# Tuning an antibody Fv against a mycobacterial UbiC-associated domain

Target sequence, from a UbiC transcription regulator-associated domain-containing protein of Mycobacterium sp. ACS1612: MRGGEVRRDTLVVPSGLHPDEVLALAERRAQSQVASDEVVSFVYLHGSRPADSVGAERIWRFSYRVTPRDDT

Starting Fv: VH: QVQLQESGPGLVKPSETLSLTCTVSGGSISDDDWSWIRQPPGKGLEWIGYINDEGVSFYNPSLRSRVTISVDTSKNQFSLKLSSVTAADTAVYYCARATLIEDILTRYIDIWGQGTMVTVSS VL: DIQMTQSPSSLSASVGDRVTITCQASQDVSNVLNWYQQKPGKAPKLLIYDASNLHTGVPSRFSGSGSGTDFTFTISSLQPEDIATYYCQQFRSQRSTFGLGTKVDIK

A model of the two together, with the target as the first chain:
């Protein structure tokens, strides 16, 4: 495995989304961040906080692992 | 050394709520993720869900509408509630640590309780 | 939801035999697949994580390989103390699924 790289990011989404929905969005964002020769191999959803005092949105923190694509 | 012990009623009536507690000793519940797994007699393991150190939980989709996992940090315990039980919920219930190794982002279940049998019967 | 198909459901082999168990995931789980051993009346024990890494203290006769959807678990030389049921588990999407298990007996 040696090539695994852990990255961190955030995602702003409407309040009230189920964690499963947030995870799916985080997976899509992670996949948009990787090169064509890379694969997102694991996404971990940490937690959230209100995006501001209005509270209509939440900021979620997540980590993801990137590994070289192996097509063999 | 972290150790886990399940506790709760061994007999639950149909339609009622199954409630179990896992007591964590030798470590802090705030440091890890925690899971429940069950095993019907003579059958395989079924993952129920987990809760992380920030209170985010994920559940088996087949149980999601009936299950809640929660943490009580003051007692160093986490719990399982499973509502509206039937005979199909009869199983050995295990609490477990779902270890996350953050710097390589890997996950597995490495510490298990001894298991407690819960029978759903009238 | 991700289903795990584990084969065979049971097997019998002689001491010293090479034993192979497979798991197939219904979706790509990358390498996020673990293997557990459960002896009768006991809680499961982690053997292998991330498809191929031995957990601390696990004998080197146990090994695993695979990525994506197809995974293999091998006992290179079966010992009497390896009588158990073995389970694979995927954990890729923060929800986990176990295989149905493979019961291993000695002839």
């Amino acid at each position: 495995m040696r090539g695994g790289e852990v990255r961190r990011d955030t995602l702003v989404v409407p309040s009230g989304l189920h964690p499963d929905e947030v995870l799916a969005l985080a997976e899509r964002r992670a996949q948009s961040q990787v090169a064509s020769d890379e694969v997102v191999s694991f996404v971990y959803l940490h937690g959230s906080r209100p995006a501001d005092s209005v509270g209509a949105e939440r900021i979620w923190r997540f980590s993801y692992r990137v590994t070289p694509r192996d097509d063999t | 050394q972290v150790q886990l012990q399940e506790s709760g009623p061994g007999l639950v009536k149909p339609s009622e709520t199954l409630s179990l507690t896992c007591t964590v000793s030798g470590g802090s519940i705030s440091d890890d993720d925690w899971s429940w797994i069950r095993q019907p007699p003579g059958k395989g393991l079924e993952w129920i869900g987990y809760i992380n150190d920030e209170g985010v939980s994920f559940y088996n989709p087949s149980l999601r509408s009936r299950v809640t996992i929660s943490v009580d940090t003051s007692k160093n315990q986490f719990s399982l509630k499973l509502s509206s039980v039937t005979a199909a919920d009869t199983a050995v219930y295990y609490c477990a640590r779902a270890t996350l190794i953050e710097d390589i982002l890997t996950r597995y279940i490495d510490i298990w309780g001894q298991g407690t049998m819960v029978t759903v019967s009238s | 939801d991700i289903q795990m198909t584990q084969s065979p459901s049971s097997l019998s082999a002689s001491v010293g035999d090479r034993v192979t168990i497979t798991c197939q995931a219904s979706q790509d789980v990358s390498n996020v697949l673990n293997w557990y051993q459960q002896k009768p009346g006991k809680a499961p024990k982690l053997l292998i994580y991330d498809a191929s890494n031995l957990h601390t203290g696990v004998p080197s006769r146990f090994s695993g390989s695979g990525s994506g959807t197809d995974f293999t678990f091998t006992i290179s030389s079966l010992q009497p103390e390896d009588i158990a049921t073995y389970y694979c588990q995927q954990f890729r999407s923060q929800r986990s699924t176990f295989g149905l298990g493979t019961k291993v007996d000695i002839k």

The site combines helical residues Pro19, Asp20, Leu23 and Glu27 with strands bearing Phe42, Tyr44, Arg61 and Arg65. Binder residues carry H: (heavy) or L: (light), target residues have no prefix, and numbering is sequential along each chain. Every structure and outcome here is computed, and none has been tested experimentally. The starting Fv is the first lead.

## Step 1

Q: Where does H:I104T stand against the current lead?

A: Level, by prediction, so it is not kept. This CDR-H3 position hydrogen-bonds to Arg65 through its own backbone, which either side chain allows.

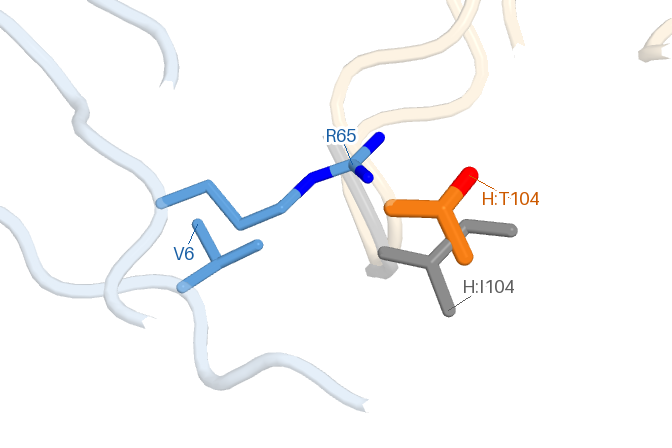
H:I104T near Val6 and Arg65, with the old side chain gray, the new one orange and target residues blue. In every panel, a dashed line is a polar contact in that particular model; the description keeps to bonds found in a majority of the models.

## Step 2

Q: Could L:F91Q weaken the interaction?

A: Unlikely; it is predicted to strengthen it, and it joins the lead. Both phenylalanine and glutamine only graze Phe42 from CDR-L3. L:Arg92 gains packing on Ser41 while L:Gln94 loses its bond to the Leu45 backbone, so the contacts leave the gain unexplained.

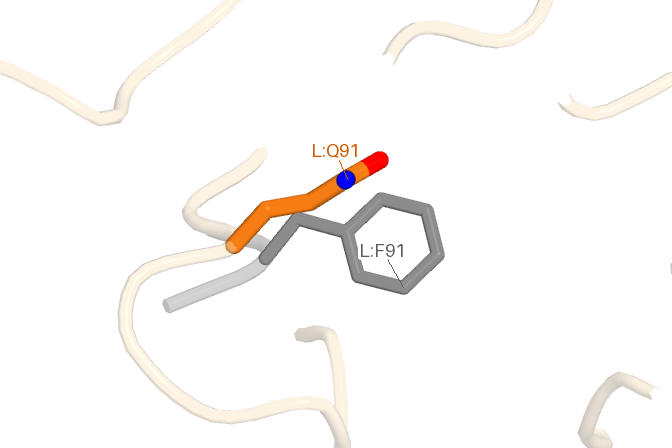
L:F91Q, with no target residue close enough to draw.

## Step 3

Q: What's the verdict on L:R92K?

A: Neutral in predicted binding, so arginine stays. Lysine keeps the Val40 backbone bond and Ser41 packing, but drops the Glu27 salt bridge and Ser41 backbone bond, apparently at little cost.

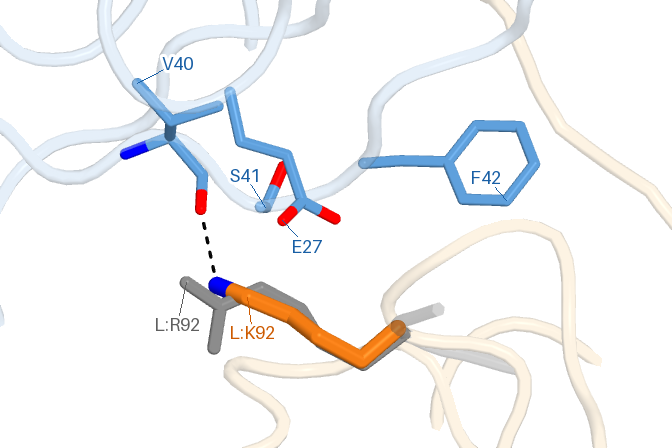
L:R92K beside Glu27, Val40, Ser41 and Phe42.

## Step 4

Q: How do H:D33E, H:E54D, H:S57F and H:L105I together compare with the current lead?

A: They are predicted to tie, and none is kept. The exchanged acids still engage Tyr44 and Arg61, respectively. H:Phe57 adds packing on His18 and Pro19, while branched H:Ile105 retains only Val6 from leucine's broad patch. Gains and losses may cancel.

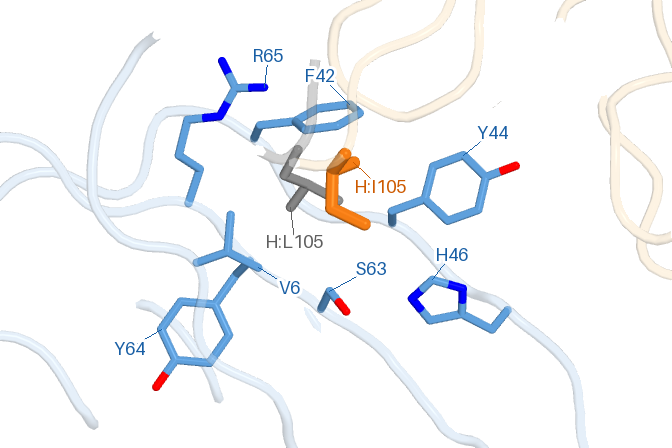
H:L105I among Val6, Phe42, Tyr44 and Arg65.

## Step 5

Q: Might H:R107L loosen the complex?

A: Probably not; modelled binding improves, making this the current lead. Arginine lies against Phe42 and Tyr44, whereas leucine only brushes Phe42. H:Glu54 now meets His46, and L:Gln94 regains its Leu45 bond. Removing a bulky cation from this part of CDR-H3 may let the surrounding loops settle.

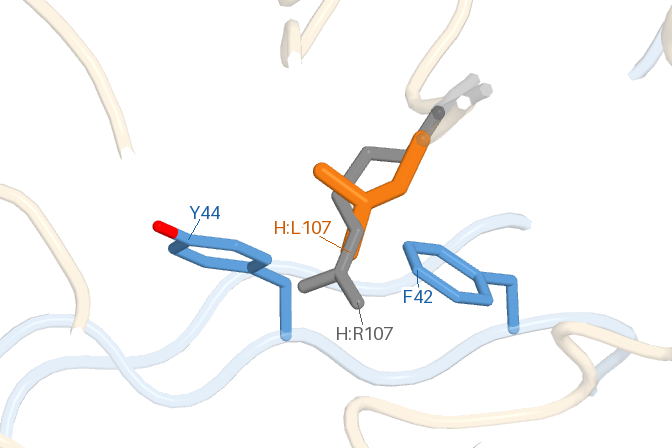
H:R107L beside Phe42 and Tyr44.

## Step 6

Q: What's the call on H:F58I, H:L100W, L:Q91W and L:R92Y?

A: Unfavourable, with weaker predicted binding, so all are dropped. In CDR-H2, H:Phe58 covers Pro19, Asp20, Leu23 and Leu45; isoleucine reaches only Pro19. L:Tyr92 gives up the Glu27 salt bridge for Phe42 packing, H:Trp100 adds His46, and L:Trp91 stays marginal. Losing the phenyl ring is a plausible cause, though not isolated.

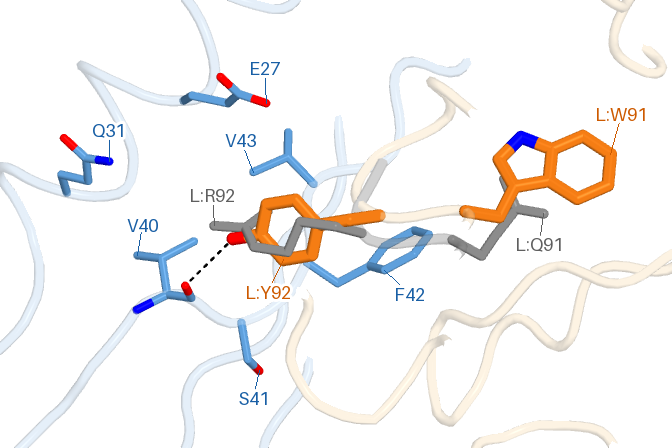
L:R92Y and L:Q91W near Glu27 and Val40 to Val43.

## Step 7

Q: Where do H:D33Q, H:N52D, H:D53Y and H:V56I leave the design?

A: Far behind the current lead in predicted binding, and they are discarded. The binder shifts position. H:Gln33 loses the Tyr44 bond, H:Asp52 loses asparagine's bonds to the Leu45 and His46 backbone, and H:Tyr53 finds no steady partner. H:Ile56 leaves Pro19 and Trp60 for Gly47 to Arg49 and Arg61. These swaps may jointly unseat the heavy chain.

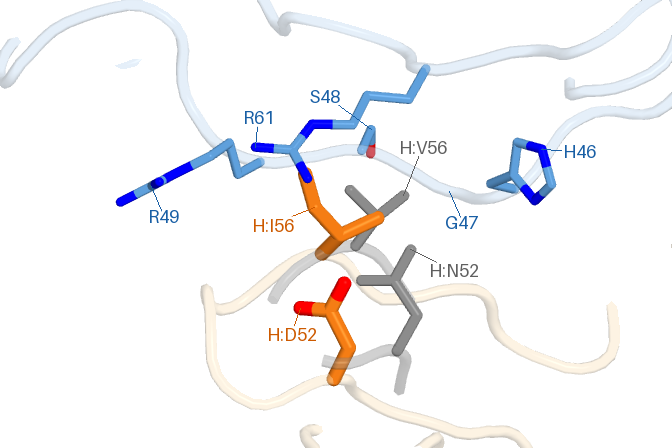
H:V56I and H:N52D near His46 to Arg49 and Arg61, with the old binder overlaid on the new pose.

## Step 8

Q: Could H:I29V, H:S57T, L:Q91Y and L:Q94H weaken binding?

A: Unlikely; it is expected to stay similar, and the lead stands. L:Tyr91 rests against Phe42, and L:His94 bonds to the Val43 backbone instead of Leu45's, so one strand contact may replace another. Position H:29 stays off the target, and H:57 still just skims Pro19.

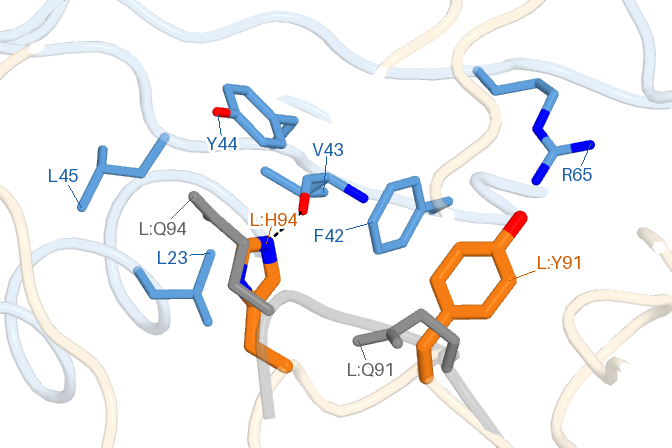
L:Q94H and L:Q91Y near Leu23 and Phe42 to Leu45.

## Step 9

Q: What's the verdict on H:S57G, H:F58G, H:L107N and L:D50A?

A: Very unfavourable, with far weaker predicted binding; none is kept. The glycines strip away H:Phe58's packing and may make CDR-H2 floppier. Alanine cannot replace L:Asp50's salt bridge to Arg65, and H:Asn107 only grazes Tyr44. The blame cannot be divided among them.

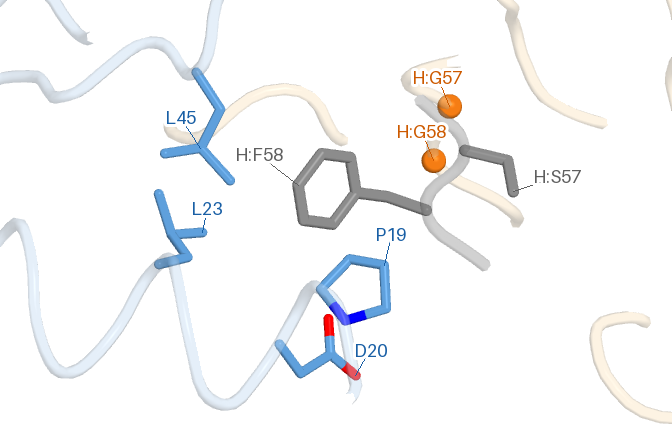
H:F58G and H:S57G opposite Pro19, Asp20, Leu23 and Leu45.

## Step 10

Q: Where does L:R92K stand against the current lead, which now carries H:Leu107?

A: Level in the prediction, so arginine remains. Lysine only brushes Val40 to Val43, without the Glu27 salt bridge, while H:Tyr50 gains a bond to Tyr44. Arginine's polar contacts again look dispensable.

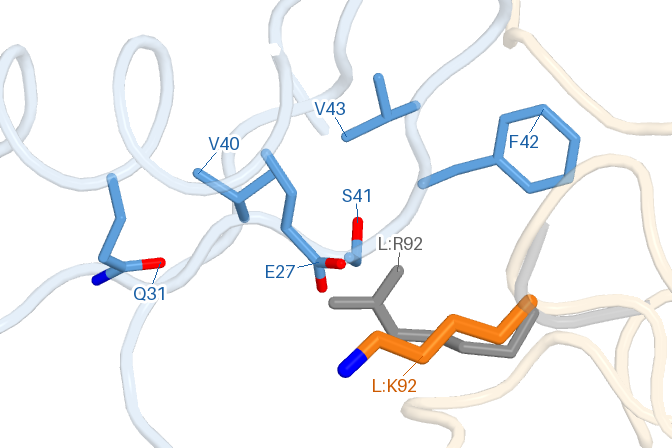
L:R92K near Glu27, Gln31 and Val40 to Val43.

## Step 11

Q: Might H:I29V, H:S57T, L:N31T and L:V32N weaken the interaction?

A: Unlikely; they are predicted to strengthen it, and all enter the lead. In CDR-L1, L:Asn32 trades valine's Phe42 packing for hydrogen bonds to the Ser41 backbone and Arg65, while L:Thr31 relinquishes its Arg65 bond. An amide can both donate and accept, which suits these partners. H:Tyr50 also bonds to Tyr44. The heavy swaps add no contacts themselves and appeared in step 8's tie, which points toward the light pair without proving it.

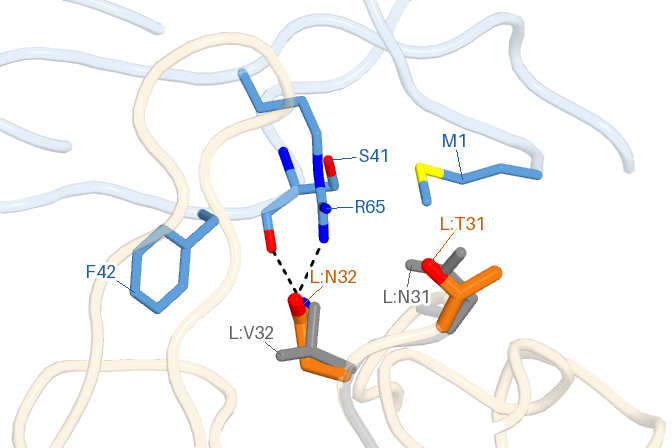
L:V32N and L:N31T near Ser41, Phe42 and Arg65.

## Step 12

Q: What's the call on L:S30G?

A: Neutral; predicted binding holds and serine stays. Glycine loses the Ser41 packing, and the Arg65 bonds from L:Asn32 and H:Leu105 vanish too, suggesting that these contacts are not essential.

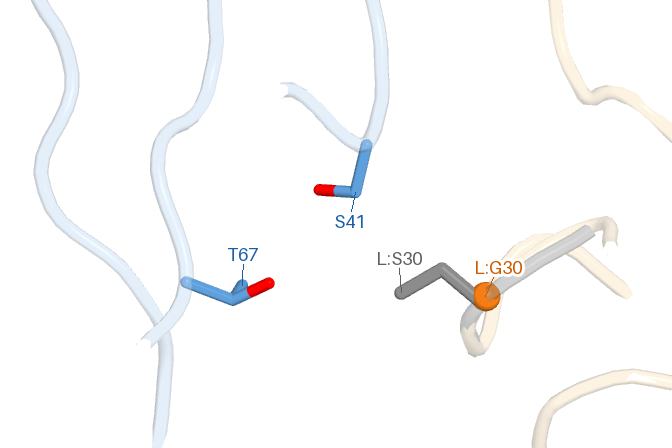
L:S30G near Ser41 and Thr67.

## Step 13

Q: How do H:T106V, L:N32T, L:R92K and L:S93N compare with the current lead?

A: They come out level in the model and are not adopted. L:Thr32 trades hydrogen bonds for Phe42 packing, L:Lys92 sheds arginine's polar contacts, and H:Val106 remains marginal. L:Asn93 reaches Leu23 and bonds to the Val43 backbone, while L:Thr31 picks up Arg65, perhaps compensating.

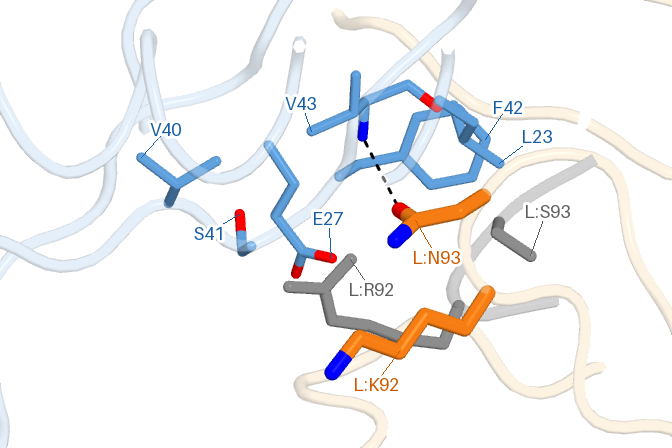
L:S93N and L:R92K near Leu23, Glu27 and Val40 to Val43.

## Step 14

Q: Could L:R95K weaken the interaction?

A: Unlikely; predicted binding stays similar, and arginine is retained. Lysine preserves the Asp20 salt bridge and adds Leu23 packing, so either cation seems to serve.

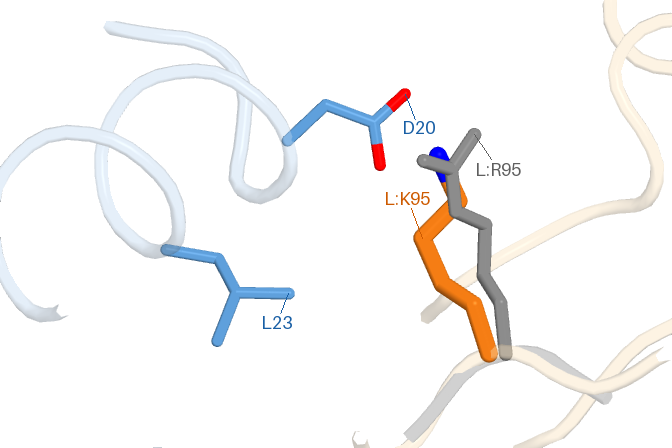
L:R95K beside Asp20 and Leu23.

## Step 15

Q: What's the verdict on H:N52S?

A: Neutral by prediction, leaving the lead unchanged. The shorter serine loses the Leu45 and His46 backbone bonds, so their loss alone probably does not explain step 7.

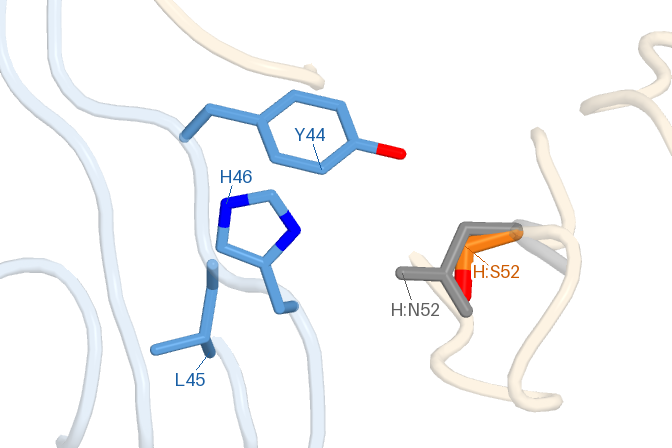
H:N52S beside Tyr44, Leu45 and His46.

## Step 16

Q: Where do H:D33L, H:Y50R, H:E102R and L:S93Y stand against the current lead?

A: Level in predicted binding, and none is kept. H:Leu33 packs against Tyr44 instead of hydrogen-bonding, and H:Arg50 loses its bond to that residue. H:Arg102 stays peripheral, while L:Tyr93 leans on Glu27. H:Asn52, H:Leu105 and H:Leu107 all gain Tyr44 contacts, which may make up the difference.

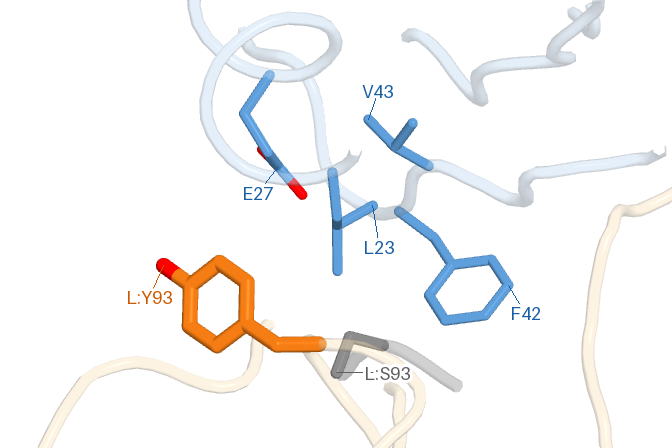
L:S93Y near Leu23, Glu27, Phe42 and Val43.

## The resulting design

The best design comes from step 11 and is predicted to bind far better than the start, with a confidently modelled interface. It carries H:I29V, H:S57T, H:R107L, L:N31T, L:V32N and L:F91Q.

Its sequences: VH: QVQLQESGPGLVKPSETLSLTCTVSGGSVSDDDWSWIRQPPGKGLEWIGYINDEGVTFYNPSLRSRVTISVDTSKNQFSLKLSSVTAADTAVYYCARATLIEDILTLYIDIWGQGTMVTVSS VL: DIQMTQSPSSLSASVGDRVTITCQASQDVSTNLNWYQQKPGKAPKLLIYDASNLHTGVPSRFSGSGSGTDFTFTISSLQPEDIATYYCQQQRSQRSTFGLGTKVDIK

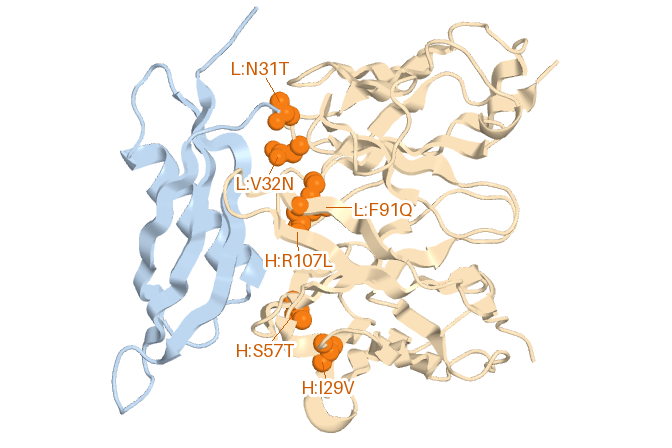
The final complex, target pale blue and binder pale orange, with changed side chains as orange spheres.

## What this target wants

The predictions favor a hydrophobic core: an aromatic at H:58 over Pro19, Leu23 and Leu45, valine at H:56 against Pro19 and Trp60, and leucines at H:100 and H:105 on the strands around Tyr44 and Phe42. Single swaps support leucine over arginine at H:107, and glutamine over phenylalanine at L:91.

Around this core, the favored design sets acids at H:54 and L:50 against Arg61 and Arg65, and a cation at L:95 against Asp20. Amides at L:32 and L:94 bond to the strand backbone, though alternatives tie when combined with other swaps. Positions H:52, H:104, L:30 and L:92 each tolerate the single swap tried.

The models argue against shrinking H:Phe58 or remodelling H:33, H:52, H:53 and H:56 at once, although both warnings come from grouped swaps.